Designing a minibinder against the ribosomal silencing factor RsfS

A tryptophan on a helix near the end of the target chain marks this site on RsfS, a protein from a Bacillota bacterium. Around it lie helical leucines, a nonpolar loop and strands that mix oily and acidic side chains. The binder is a helical protein of 63 residues.

Target sequence: MSFLSNTLILLSETKTCEWGVLMQSLELAKRIIELADERKAQDPLMLDLRDLTIVTDYFVLLTGTSRPHVLGIADNIREELAETGINPEQREVDRDAHWLLLDYGGVVVHIFQAETRLFYSLERLWNDAKQVPLDDLLC

Starting binder: SMSLAERIRELAEKIAKMPPGPAKENLRLMVDKIEAKRENLTDEQIEEQLDRIERKLEEVLSQ

The binder's second helix lies across the target's strands, while its third meets the L52 to T56 loop and the helix carrying that tryptophan, W126. All structures and effects on binding are computed from models of the interface, not measured. Each step edits the binder and is compared with the baseline, the best design so far.

1. Problem: What follows from N to Q at position 26, K to R at 33 and Q to R at 49?

Solution: The design ranks far worse, and the model cannot place it reliably. These second- and third-helix positions originally hydrogen-bond to target H110, W126, G105 and T53. Longer side chains may crowd the site, but no single edit can be blamed.

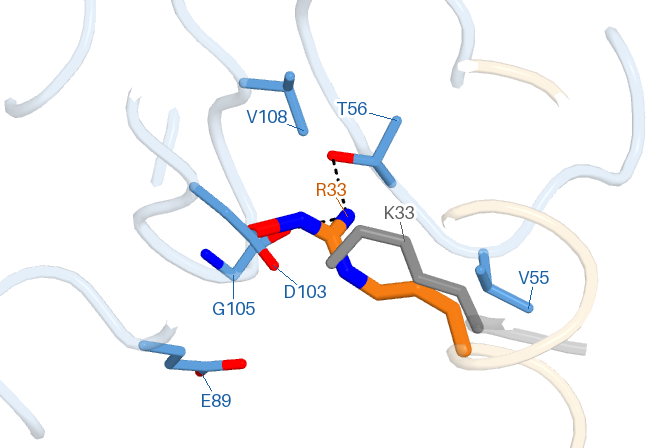
K to R at 33 near target V55, D103 and G105, with the old side chain gray, the new one orange and target residues blue. Here and below, any dashes link polar atoms that lie close in one sampled model; only those that persist from model to model count as bonds in the text.

2. Problem: How does the binder take G to I at loop position 21 with M to F at 30?

Solution: It ranks far worse. Binder I21 finds no lasting partner. F30 keeps most of methionine's pocket, including target V55 and W126, but loses T56, and binder N26 leaves target H110. A rigid ring may fit less well than a flexible chain.

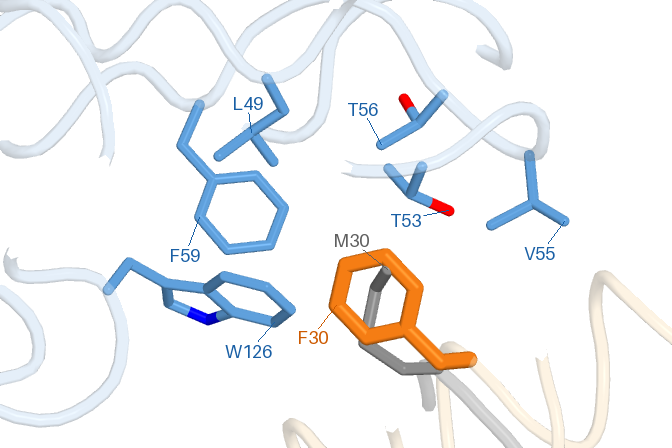
M to F at 30 among target T53, V55, F59 and W126.

3. Problem: What about A to E at position 23, R to Y at 52 and I to R at 53?

Solution: Together they rank far worse. Binder E23 touches target S121, Y52 trades a salt bridge to target D128 for a hydrogen bond, and R53 leaves target W126 for T53. Placing charges beside a nonpolar patch is a plausible cost.

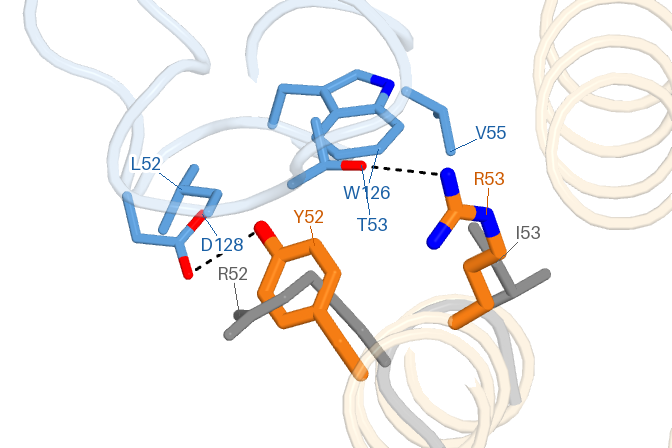
R to Y at 52 and I to R at 53 near target T53, W126 and D128.

4. Problem: What comes of A to H at position 23 and Q to N at 49?

Solution: The pair ranks better and becomes the baseline. Where alanine only grazed the target, histidine rests against Y120, L122 and L125 and hydrogen-bonds to the Y120 backbone. The shorter binder N49 keeps its bond to target T53. The fuller fit at 23 may help, though neither edit is isolated.

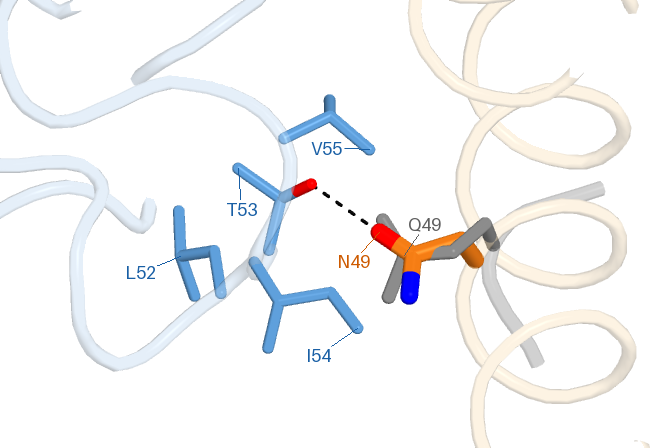
Q to N at 49 beside target T53 and I54.

5. Problem: How do N to D at position 26, K to E at 56 and V to I at 60 fare?

Solution: They rank far worse. Binder D26 bonds to target H110 instead of W126, E56 loses lysine's salt bridge to target D128, and I60 slips from target L125. Two added acids probably suit this acidic target poorly.

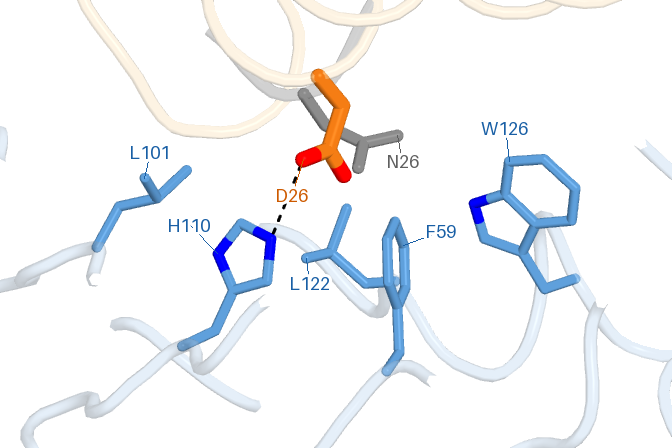
N to D at 26 near target F59, H110 and W126.

6. Problem: What is the effect of L to I at position 29 with K to R at 33?

Solution: This design ranks better and is carried forward. Binder I29 stays on target L101 and D103, exchanging V108 for R91. R33 keeps lysine's links to target D103 and G105 and adds a hydrogen bond to the V55 backbone. Arginine here was also part of step 1, so it is evidently acceptable in other company.

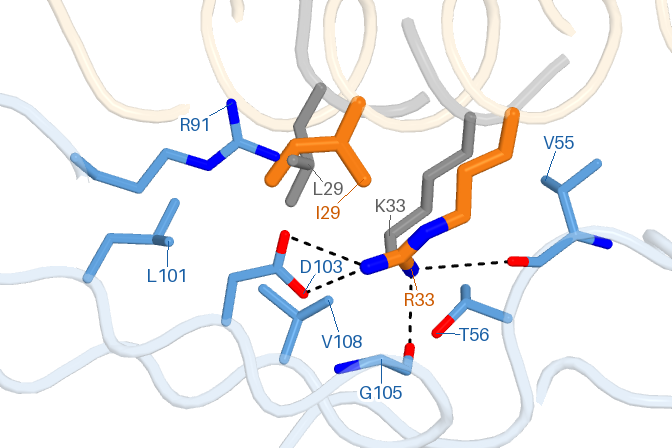
K to R at 33 and L to I at 29 near target V55, L101, D103 and G105.

7. Problem: Where do G to A at position 21, N to D at 26 and I to Y at 29 lead?

Solution: The result ranks far worse. Binder A21 reaches target Y120, D26 adds a bond to target W126, and Y29 bonds to target D103, so the new contacts do not explain the drop. As in step 5, burying an acid near target F59 may be costly.

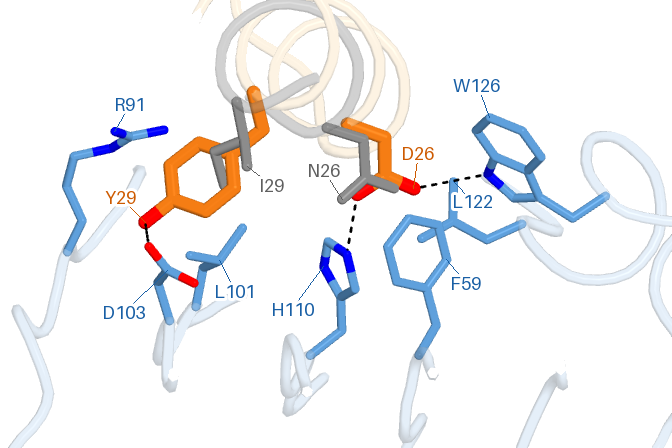
I to Y at 29 and N to D at 26 near target F59, D103, H110 and W126.

8. Problem: What happens with N to T at position 26, K to M at 37 and R to L at 52?

Solution: The trio ranks better, giving a new baseline. Binder T26 keeps the hydrogen bond to target H110 and now leans on W126 as well as F59; its hydroxyl and methyl plausibly match this mixed pocket. Binder L52 gives up the bridge to target D128 and lies against target L52 and T53. Position 37 stays peripheral.

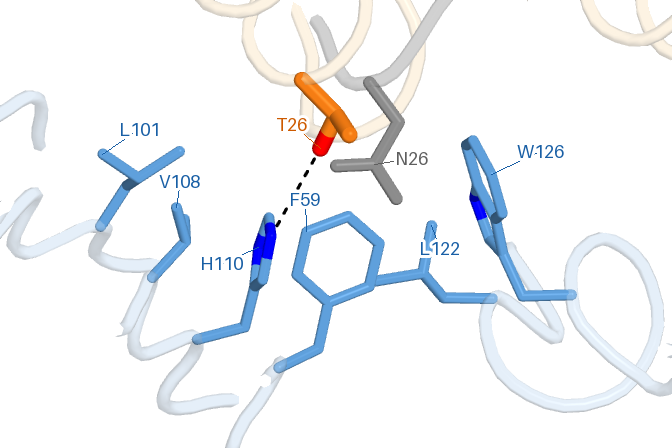
N to T at 26 among target F59, H110 and W126.

9. Problem: How does the third helix respond to N to F at position 49 and L to H at 52?

Solution: The design ranks worse. Binder F49 touches target T53 and I54 but cannot make asparagine's hydrogen bonds to them. That loss may outweigh the new bond from binder H52 to target D128.

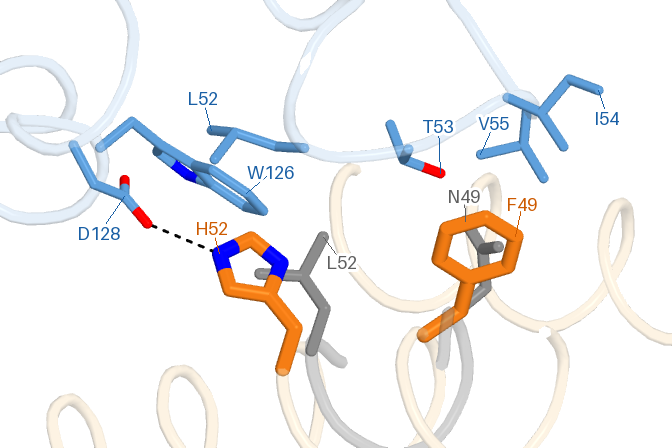
N to F at 49 and L to H at 52 near target T53, I54 and D128.

10. Problem: What do E to A at position 25 and L to A at loop position 41 do?

Solution: The ranking is about level, so the baseline stays. Binder A25 still touches target W99 and removes an acid from beside target E92, while A41 largely lets go of target I54. The effects may be small or may cancel.

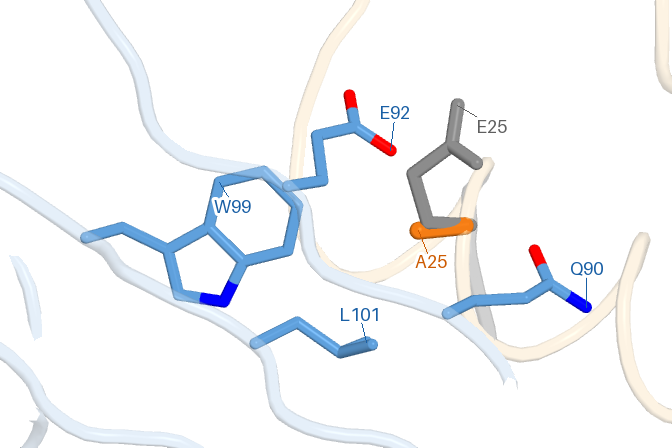
E to A at 25 near target E92 and W99.

11. Problem: What results from E to Q at position 25, I to S at 29 and R to A at 33?

Solution: This version ranks worse. Binder Q25 gains target L101, but S29 loses it, and A33 keeps only target V55, without arginine's hydrogen bonds or salt bridges. Thinner coverage of the strands is a possible cause.

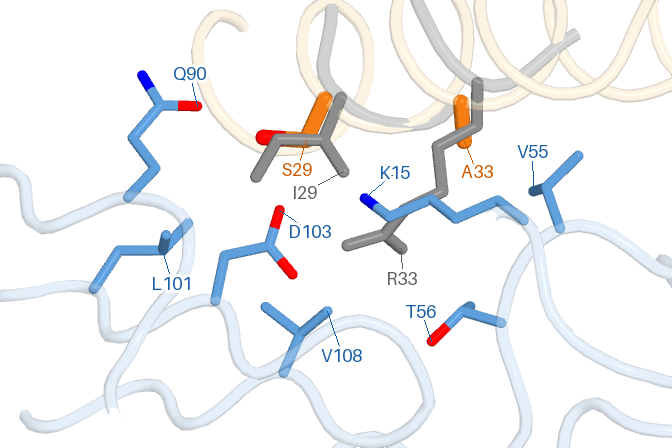
R to A at 33 and I to S at 29 near target V55, L101 and D103.

12. Problem: How do E to W at position 25, N to D at 40 and K to W at 56 compare?

Solution: They rank far worse. Binder W25 finds no new partners, and loop position 40 stays off the target. W56 reaches target F59 but forfeits lysine's links to D128 and the L125 backbone. Binder H23 also loses its bond to target Y120, suggesting that the bulk disturbs the fit.

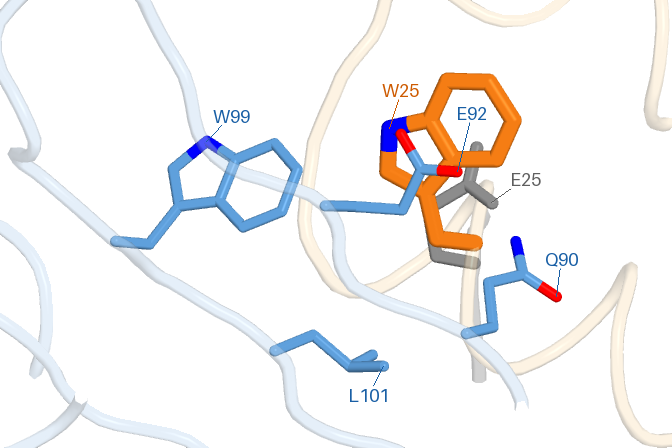
E to W at 25 near target E92 and W99.

13. Problem: What about L to K at position 27, R to H at 28 and E to K at 59?

Solution: The combination ranks worse. Binder H28 loses arginine's hydrogen bond to target Q90 and salt bridge to E92, a possible reason. Position 27 remains marginal, and binder K59 touches target L125 as glutamate did.

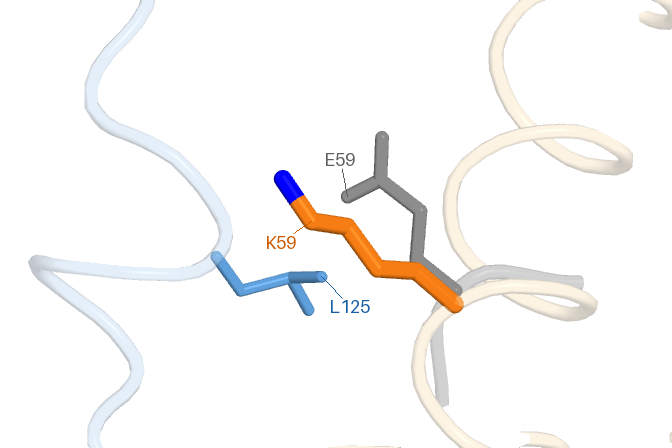
E to K at 59 beside target L125.

14. Problem: What follows from R to E at position 33 with E to Q at 59?

Solution: It ranks about the same and is not kept. Binder E33 retains target V55 but loses the backbone bonds and the bridges to E89 and D103, while Q59 stays on target L125. The contacts do not explain this tolerance, which argues that arginine's bridges are dispensable.

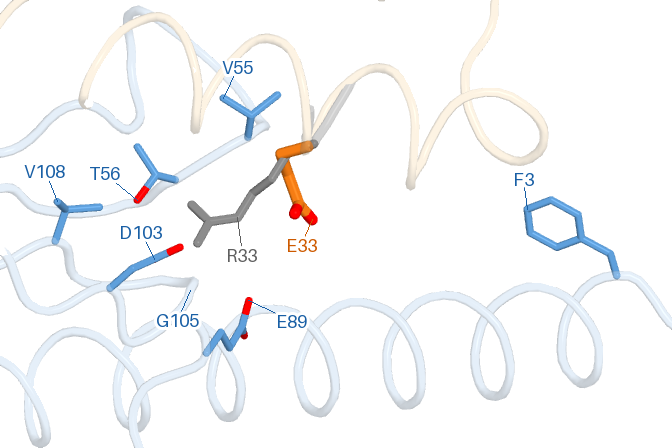
R to E at 33 near target V55, E89 and D103.

15. Problem: How does the binder handle R to V at position 33, I to F at 34 and E to W at 59?

Solution: It ranks far worse, with no dependable bound arrangement. The old residues at 33 and 34 flank target V55, and the one at 59 meets target L125. Altered shape there may upset the fit, but no new contacts can be read.

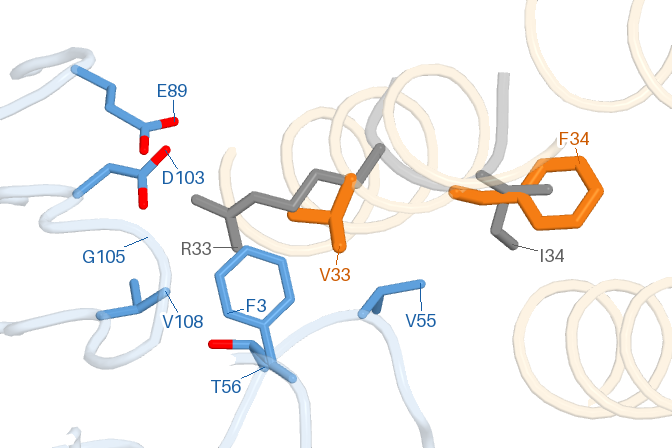
R to V at 33 and I to F at 34, laid onto the baseline's pose near target V55 and D103.

16. Problem: What comes of E to S at position 25, L to M at 52 and E to Q at 59?

Solution: The ranking is essentially unchanged, and the baseline remains. Binder S25 hydrogen-bonds to target E92, M52 shifts from target L52 to W126, and Q59 keeps target L125. These positions appear to accept modest changes.

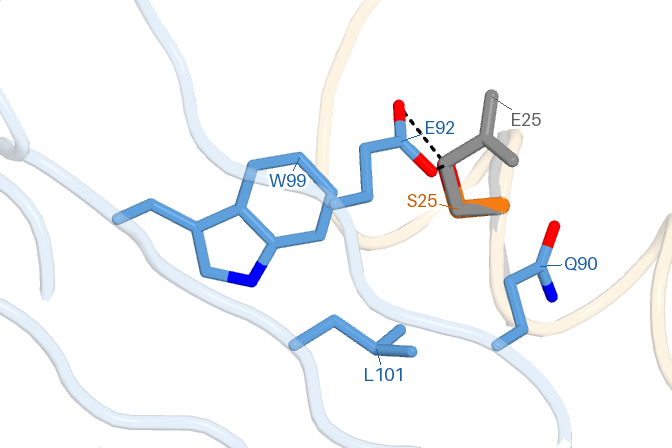
E to S at 25 near target E92 and W99.

17. Problem: What is the effect of H to A at position 23 with R to L at 33?

Solution: The pair ranks far worse. Binder A23 loses the bond to target Y120 and only brushes L122 and L125. L33 touches target V55 and G105 without polar bonds. Since step 14 tolerates losing those bonds, the missing histidine is a likely contributor, though leucine may also cost.

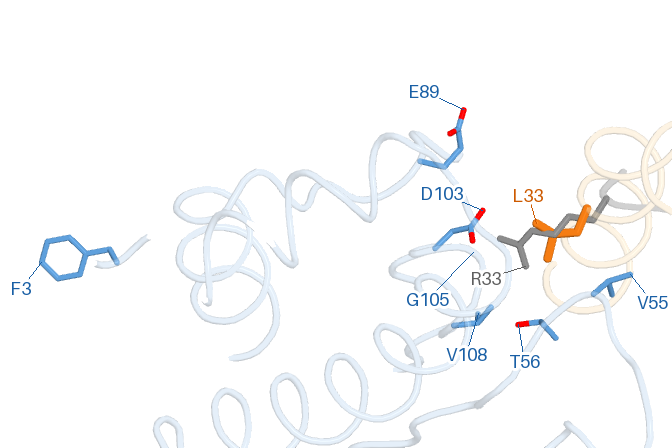
R to L at 33 near target V55, D103 and G105.

The best design is that of step 8, combining the edits of steps 4, 6 and 8. It ranks far better than the start, and its predicted interface is confident.

Final binder: SMSLAERIRELAEKIAKMPPGPHKETLRIMVDRIEAMRENLTDEQIEENLDLIERKLEEVLSQ

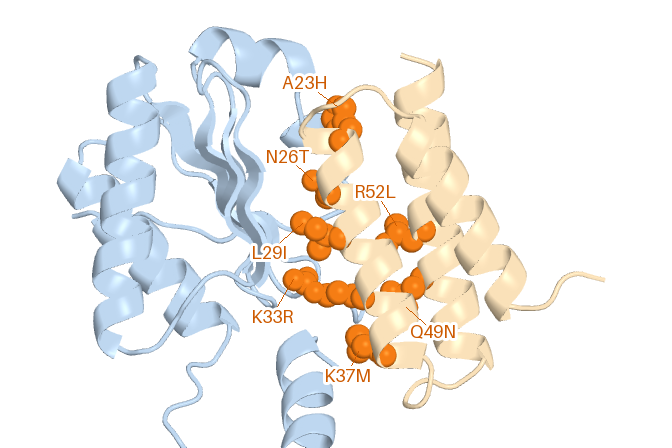
The final complex, with the target pale blue, the binder pale orange and side chains that differ from the start as orange spheres.

What does this target want? The predictions favor a second helix that covers its nonpolar patches while reaching nearby polar groups: histidine at 23 against target Y120, L122 and L125; threonine at 26 by F59, H110 and W126; isoleucine at 29 on L101; and flexible methionine at 30 by V55 and W126. Binder R28 pairs with target E92. Position 33 does best with a long polar side chain, though its charge seems negotiable. On the third helix, they favor asparagine at 49 for the target's T53 and I54, leucine or methionine at 52, and lysine at 56 for L125 and D128.

Binder positions 25 and 59 look tolerant of modest edits. The predictions disfavor designs with aspartate at 26, aromatic rings at 29, 30 or 49, nonpolar residues at 33, or no lysine at 56. All these edits came in groups, so each individual preference remains an inference.